Researcher: The binder, a nanobody, covers a face of Ena/VASP-like protein made of several strands, with the N-terminal segment and a loop alongside.

The target sequence is: MASGSSICQARASVMVYDDTSKKWVPIKPGQQGFSRINIYHNTATNTFRVVGVKLQDQQVVINYSIVKGLKYNQATPTFHQWRDARQVYGLNFASKEEATTFSNAMLFALNIMNSQDGGK

The starting nanobody is: QVQLVESGGGVVQPGRSLRLSCAASGFLSGVITIGWYRQAPGKQRELVASILVSDGSINYADSVKGRFTISRDNSKNTMYLQMNSLKPEDTAVYYCATTILRGEGIYKYWGQGTQVTVSS

This is the structural model for those sequences.
Amino acid sequence: MASGSSICQARASVMVYDDTSKKWVPIKPGQQGFSRINIYHNTATNTFRVVGVKLQDQQVVINYSIVKGLKYNQATPTFHQWRDARQVYGLNFASKEEATTFSNAMLFALNIMNSQDGGK
Amino acid sequence: QVQLVESGGGVVQPGRSLRLSCAASGFLSGVITIGWYRQAPGKQRELVASILVSDGSINYADSVKGRFTISRDNSKNTMYLQMNSLKPEDTAVYYCATTILRGEGIYKYWGQGTQVTVSS
């Protein structure tokens, strides 16, 4: 059986910022708890994707394309965030070690995405 | 283009064992999860056991913990469910399923199902 090209994995709760309540809430309503977060590398297209699978029931809670110019903010040693036009996303990691593993892989992916500017 | 074929279902007495197999074929790159689900008459389909491929972590439904064991043989693209100490409430159609990342999408593929009936 073939497996995906994951370049890292870490445990985190996946959150979004709710502007109405001014609070971070689970990205899927009612689905509190940790997920296994992977960054998958599609080597054919040289693109990267964040996929999170809830530990309790293995449902997919996030499937996010890493785009050029994404600003990844390590707000605390265990809470990292980024935003797009729709939402502010947060990862509350289970440990500093897992947060560092994930952020190193994210920064690696962003460096590759940014270096692709020199094409025809 | 993924095909999943279950086998090993049947009629057994309470307390006995069965082993289900799921043979996978087709384009298997990008697999995120593999697992077994079941659906009893009049009930919704429920997760029985699954493997997160990136780290091999396994999740079981509470009703089968300690009795069922999921495993895989990657050289044969085959997943197994060993079902011990079967009870009448385990009677259901059992489906293997896989969750696969394809490009930007995540898709779920199902087998056709195999009947397991536990009755005296």
């Amino acid at each position: 059986m073939a497996s995906g090209s994951s370049i890292c994995q870490a445990r985190a709760s996946v959150m979004v910022y709710d502007d109405t309540s001014k609070k971070w809430v689970p990205i899927k309503p009612g689905q509190q708890g940790f997920s296994r977060i992977n960054i998958y590398h599609n080597t054919a297209t040289n693109t990267f994707r964040v996929v999170g699978v809830k530990l309790q029931d293995q449902q997919v809670v996030i499937n996010y394309s890493i785009v050029k110019g994404l600003k990844y903010n390590q707000a605390t040693p265990t809470f990292h965030q980024w935003r797009d036009a729709r939402q502010v996303y947060g990862l509350n990691f289970a440990s500093k070690e897992e947060a560092t593993t994930f952020s190193n892989a994210m920064l690696f992916a962003l460096n590759i995405m940014n270096s692709q500017d020199g094409g025809k | 283009q993924v095909q999943l074929v279950e086998s090993g279902g049947g009629v057994v007495q309470p307390g006995r064992s069965l082993r289900l197999s799921c043979a996978a074929s087709g384009f298997l790159s990008g697999v995120i999860t593999i697992g077994w689900y079941r659906q009893a008459p009049g009930k919704q389909r429920e997760l029985v056991a699954s493997i997160l491929v990136s780290d091999g972590s396994i999740n079981y439904a509470d009703s089968v913990k300690g009795r069922f064991t999921i495993s895989r043989d990657n050289s044969k693209n085959t997943m197994y469910l060993q079902m011990n100490s079967l009870k009448p409430e385990d009677t259901a159609v059992y489906y293997c399923a896989t969750t696969i990342l394809r490009g930007e999408g995540i898709y779920k593929y199902w087998g056709q199902g195999t009947q397991v009936t536990v009755s005296s």

Numbering is sequential along each chain, with no antibody scheme. What does this surface offer?

Modeller: The target's strands carry a polar cluster of Gln9, Arg36 and Asn38, and a more hydrophobic patch of Tyr40, Val51 and Val53, bordered by Arg49 and Asn63. Its loop runs through Leu55, Gln58 and Val60. All structures and binding changes here are computed from modelled interfaces, not measured. Each mutant is compared with the parent, the best design so far.

Researcher: What does I51L/L101Y/I106Y do?

Modeller: Binder Ile51 grazes target Gln58, Leu101 rests on target Tyr40 and Arg49, and Ile106 covers target Val51, Val60 and Asn63. Predicted binding is greatly reduced, and no reliable pose emerges. The tyrosines may be too bulky for these CDR3 sites, though no mutation is isolated.

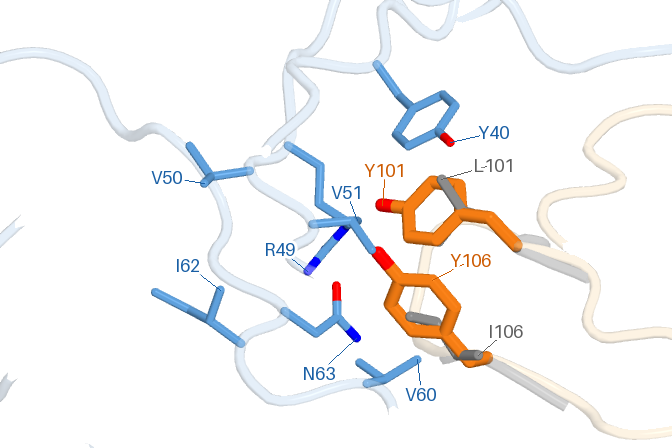
L101Y and I106Y are overlaid on the parent's pose, old side chains gray and new ones orange, with target residues including Tyr40, Arg49 and Val51 blue. Only one of the repeated predictions is pictured each time, with dashes for its possible hydrogen bonds; the description keeps to bonds found in a majority of the models.

Researcher: And S50T/L52Y/N59F, in CDR2?

Modeller: Binder Ser50 hydrogen-bonds to target Gln58, Leu52 lies against target Arg36 and Val53, and Asn59 bonds to the backbone of target Gln56. Predicted affinity rises, and this becomes the parent. Thr50 now packs against Gln58, and Phe59 against Gln56. Tyr52 keeps leucine's contacts and adds hydrogen bonds to target Asn38 and the Arg36 backbone. Broader aromatic coverage may help, but the credit belongs to the set.

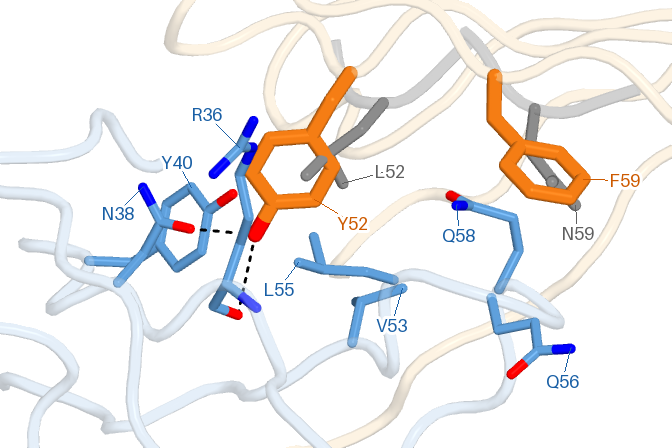
L52Y and N59F appear with target Arg36, Asn38, Val53 and Gln56.

Researcher: How does Y52N/D55I/F59L fare?

Modeller: It replaces both new rings, along with binder Asp55, which touches target Gln9 and forms a salt bridge with target Arg36. The predicted effect is strongly negative. There is no dependable pose, but losing aromatic surface and a charge pair together is a plausible cause.

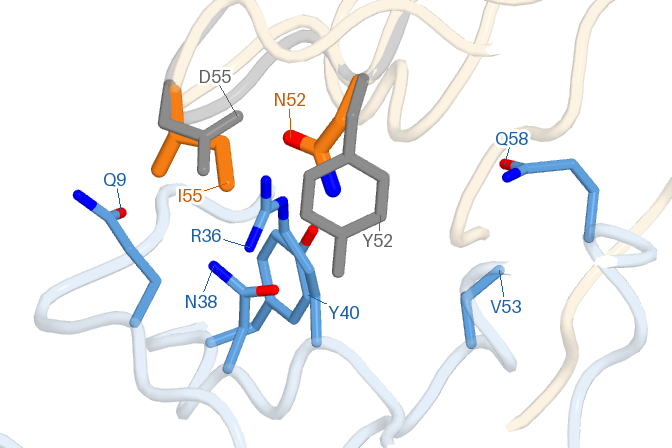
Y52N and D55I are laid onto the parent's pose beside target Gln9, Arg36 and Asn38.

Researcher: What about G30N/Y52L/E104D?

Modeller: Binder Gly30 brushes target Gly4, Tyr52 bonds to target Arg36 and Asn38, and Glu104 leans on target Arg49 while its backbone bonds to target Asn63. Predicted affinity falls steeply, leaving the placement uncertain. Leucine lacks tyrosine's ring and hydroxyl, which may contribute.

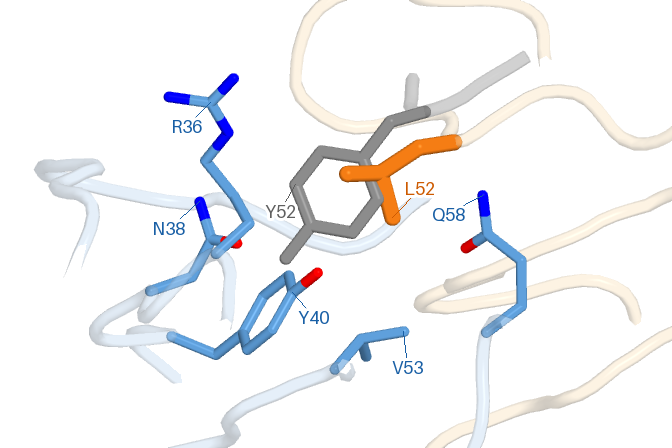
Y52L is shown among target Arg36, Asn38 and Val53.

Researcher: What happens with R102K alone?

Modeller: Arg102, in the binder's CDR3, only skims target Ala2. Predicted binding is improved, and the mutation is carried forward. Lys102 makes no lasting contact. Elsewhere, binder Ile32 gains target Tyr40, and binder Tyr52 and Phe59 reach target Leu55, while Tyr52 loses its Asn38 contacts and its bond to the Arg36 backbone. The interface may settle differently, but lysine's own contacts do not explain the gain.

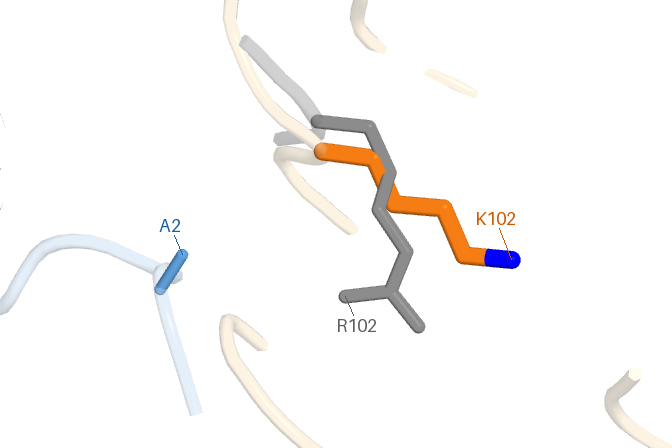
R102K is shown with target Ala2.

Researcher: And F27H/S54E/D55F?

Modeller: Binder Phe27 has no steady partner, Ser54 hydrogen-bonds to target Gln9 and Asn38, and Asp55 pairs with target Arg36. The mutant is predicted to be very damaging and has no trustworthy pose. Glutamate may crowd the serine's site, and phenylalanine cannot form the salt bridge.

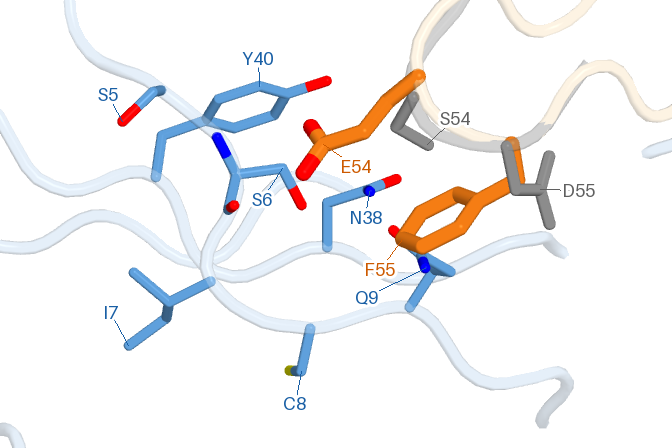
S54E and D55F are overlaid on the parent's pose near target Ser6, Gln9 and Asn38.

Researcher: What comes of T50S/Y52L/S54P?

Modeller: Binder Thr50 meets target Gln58, Tyr52 covers target Arg36, Val53 and Leu55, and Ser54 bonds into the polar cluster. Predicted binding is sharply reduced, with no clear pose. Proline removes a hydroxyl and constrains the backbone, while the two reversions probably give up packing.

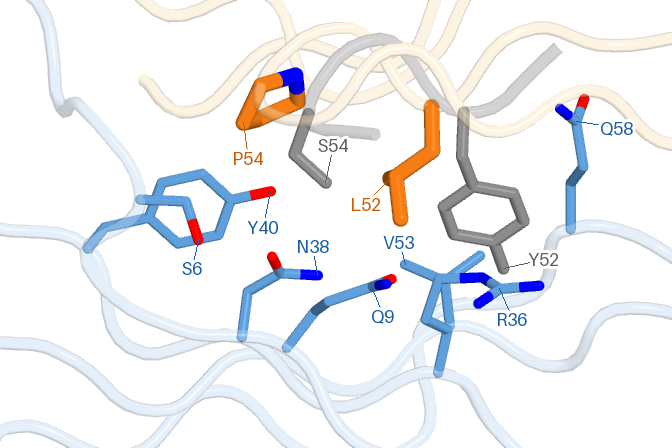
Y52L and S54P appear beside target Gln9, Arg36, Asn38 and Val53.

Researcher: How about Y52E/S54T/I106M?

Modeller: This alters the same binder tyrosine and serine, plus Ile106 over target Val51 and Val60. Predicted affinity falls a long way, and the binder cannot be placed reliably. Glutamate may suit the partly hydrophobic tyrosine site poorly, though the milder substitutions could also matter.

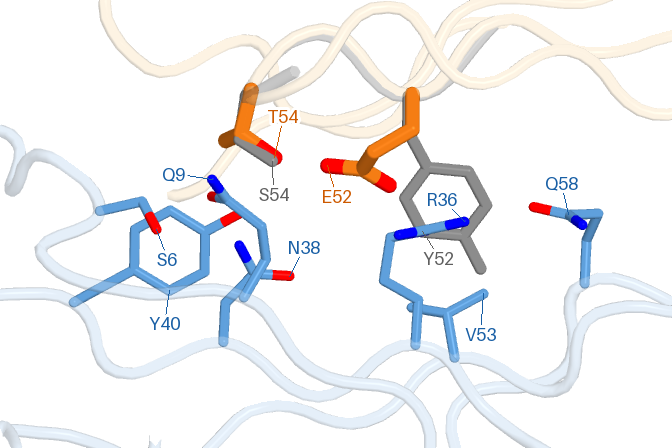
Y52E and S54T are laid onto the parent's pose with target Gln9, Arg36, Asn38 and Val53.

Researcher: What does S29G/G30I/D55A do?

Modeller: In CDR1, Ser29 hydrogen-bonds to target Ser3 and Gly30 grazes it, while binder Asp55 holds target Arg36. The predicted effect is heavily negative, without a credible pose. Removing two polar side chains may be responsible, as may replacing a flexible glycine.

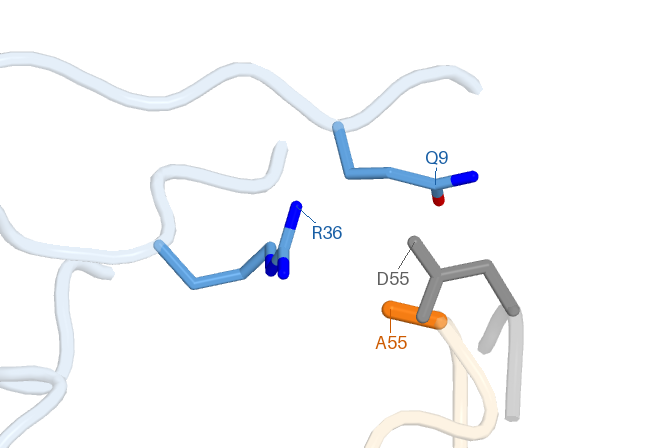
D55A is shown with target Gln9 and Arg36.

Researcher: And D55Q by itself?

Modeller: Binder Asp55 sits against target Gln9 and pairs with target Arg36. Changing it is predicted to be highly damaging, and no reliable pose remains. Glutamine can still hydrogen-bond but is neutral and longer, so this site probably needs a short, negatively charged side chain. That also fits the mutants carrying isoleucine, phenylalanine and alanine here.

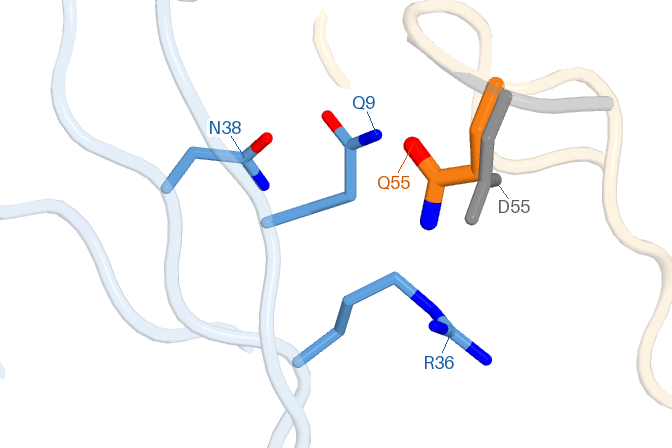
D55Q appears with target Gln9, Arg36 and Asn38.

Researcher: What about Y52L by itself?

Modeller: Binder Tyr52 spans target Arg36, Val53 and Leu55. Predicted binding is greatly reduced. Leucine keeps Arg36 and Val53 but misses Leu55. Binder Ile32 also loses target Tyr40, and binder Ser57 its hydrogen bond to Arg36, although binder Leu47 gains target Asp57. The ring seems to bridge strands and loop while supporting other contacts.

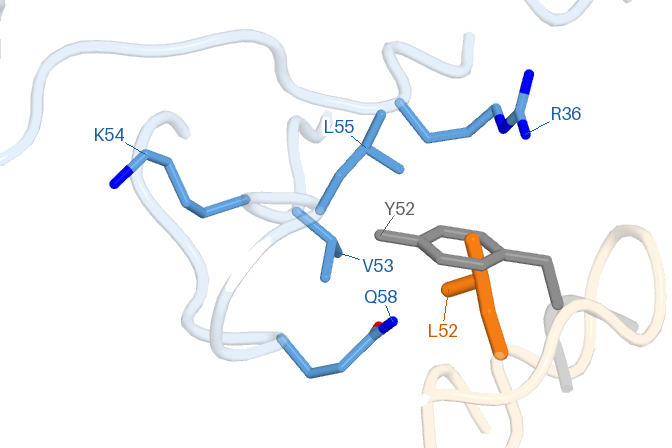
Y52L is shown against target Arg36, Val53 and Leu55.

Researcher: How does F27A/S29N/I32L, all in CDR1, fare?

Modeller: Phe27 has no stable target contact, Ser29 bonds to target Ser3, and Ile32 rests on target Tyr40. Predicted affinity falls sharply, and the pose is unresolved. Leucine's different branching may fit Tyr40 poorly, or losing Phe27 may reshape the binder's loop.

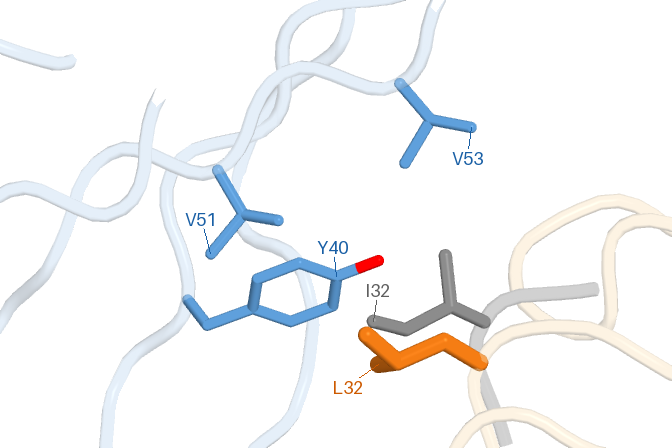
I32L appears with target Tyr40, Val51 and Val53.

Researcher: And F27H/S54I/E104D?

Modeller: Besides binder Phe27, this changes Ser54, bonded to target Gln9 and Asn38, and Glu104, which in this parent forms a salt bridge with target Arg49. The predicted effect is strongly negative, with no settled pose. Isoleucine cannot supply serine's side-chain hydrogen bonds, which is one possible cause.

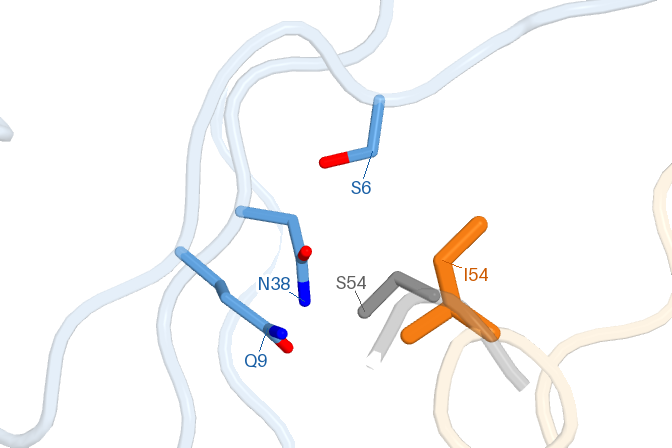
S54I is shown beside target Ser6, Gln9 and Asn38.

Researcher: What happens with F27Y/S57L/I106W?

Modeller: Binder Phe27 still lacks a partner, Ser57 hydrogen-bonds to target Arg36, and Ile106 lies on target Val51, Val60 and Asn63. The combination is predicted to be severely damaging and yields no dependable pose. Leucine forfeits the hydroxyl, and tryptophan may be too large for the isoleucine's site.

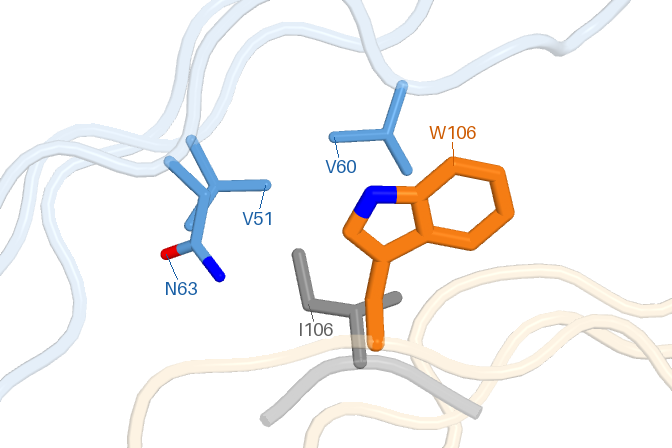
I106W appears with target Val51, Val60 and Asn63.

Researcher: What about Y52L/F59N/E104D?

Modeller: Binder Tyr52 and Phe59 share target Leu55, Phe59 also touches target Gln56, and Glu104 engages target Arg49 and Asn63. Predicted binding is reduced by a wide margin, and the placement is unclear. Y52L is costly enough alone that the other mutations cannot be judged.

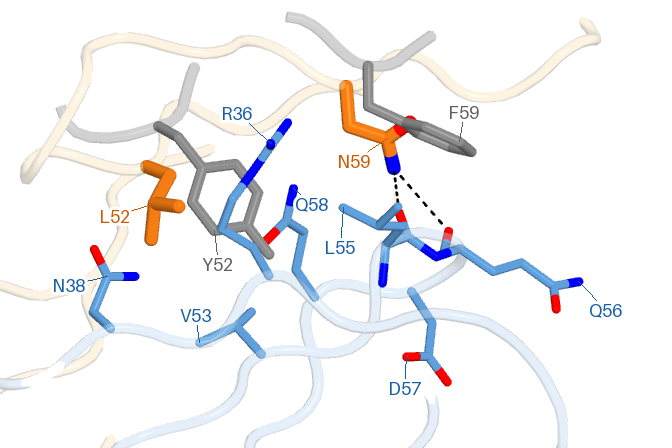
Y52L and F59N are shown with target Arg36, Val53, Leu55 and Gln56.

Researcher: And G103E?

Modeller: Gly103, in CDR3, lightly touches target Arg49. Predicted affinity falls steeply, with no convincing pose. An acid near arginine might look attractive, but the loop may need glycine's flexibility or have no room for a side chain.

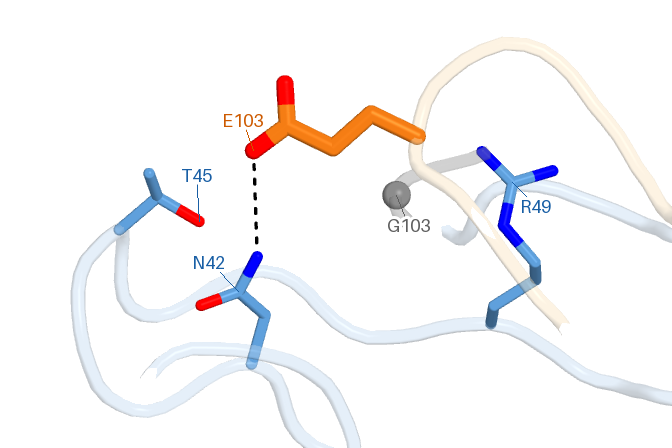
G103E appears near target Asn42, Thr45 and Arg49.

Researcher: How does T33V/Y52L/E104D do?

Modeller: Binder Thr33 skims target Gln58, Tyr52 spans target Arg36, Val53 and Leu55, and Glu104 pairs with target Arg49. The predicted effect is large and negative, and no firm pose emerges. Losing the tyrosine could again account for it.

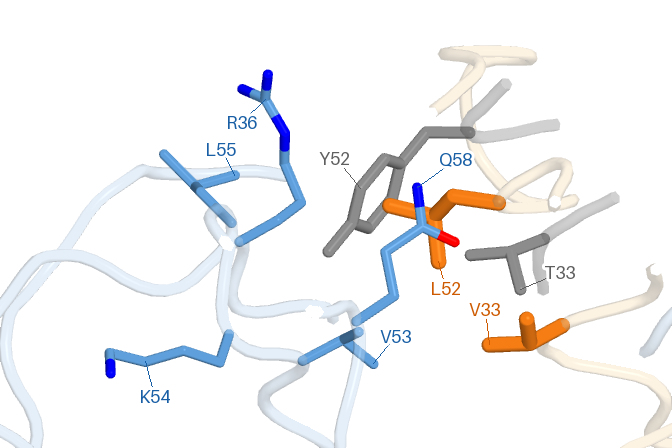
Y52L and T33V are shown with target Arg36, Val53, Leu55 and Gln58.

Researcher: What about V53A/E104D/G105K?

Modeller: Binder Val53 and Gly105 have no steady contacts in the parent, while Glu104 pairs with target Arg49 and bonds through its backbone to target Asn63. The mutant is predicted to be advantageous and becomes the parent. Ala53 packs against target Ser3, Asp104 keeps the backbone bond but loses Arg49, and Lys105 grazes Asn63. Binder Ile34 now touches target Met1, and binder Asn74 bonds to that residue's backbone. A closer fit to the target's N-terminus may explain the gain, though no mutation is isolated. The Arg49 salt bridge appears dispensable here.

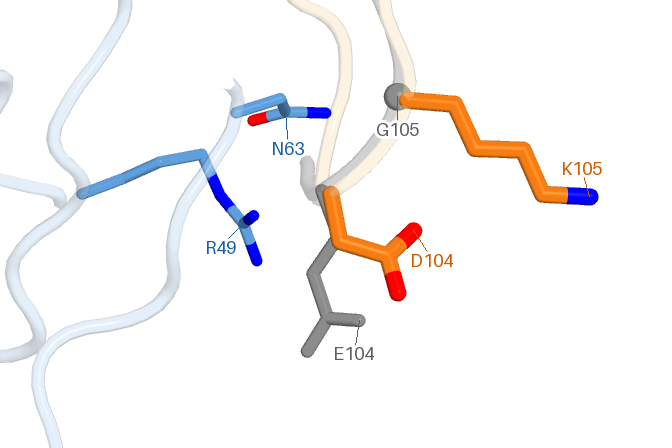
E104D and G105K appear with target Arg49 and Asn63.

Researcher: Which design is best overall?

Modeller: The one carrying S50T/L52Y/V53A/N59F/R102K/E104D/G105K. Its predicted binding is greatly improved over the start, and its interface is modelled with confidence.

Its sequence is: QVQLVESGGGVVQPGRSLRLSCAASGFLSGVITIGWYRQAPGKQRELVATIYASDGSIFYADSVKGRFTISRDNSKNTMYLQMNSLKPEDTAVYYCATTILKGDKIYKYWGQGTQVTVSS

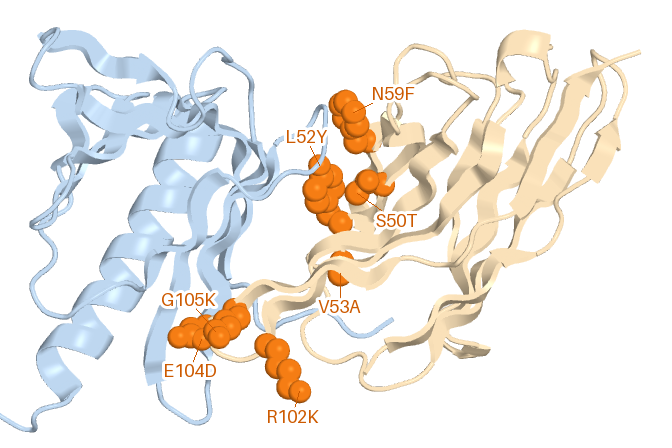
The whole final complex shows the target in pale blue and the binder in pale orange, with side chains that differ from the start as orange spheres.

Researcher: What does this target want from a binder?

Modeller: The predictions favor a CDR2 built around target Arg36. Single mutations give the firmest support to binder Asp55, a short acid pairing with that arginine, and Tyr52, a ring reaching from it to target Leu55. In the final design, Tyr52 also hydrogen-bonds to target Gln58. Combined mutations suggest keeping small hydroxyl side chains at binder positions 54 and 57 for the polar cluster, and Thr50 and Phe59 against the target's loop.

Across the strands, the predictions favor medium aliphatic side chains, again on evidence from combinations: binder Ile32 and Leu101 on target Tyr40, and binder Ile106 on target Val51 and Val60. In CDR3 they prefer lysine to arginine at 102 and glycine to glutamate at 103, while position 104 can hold target Asn63 through its backbone alone. They argue against neutralizing binder Asp55 or shrinking Tyr52 and, less certainly, against replacing Ser54 or putting large aromatics at 101 and 106.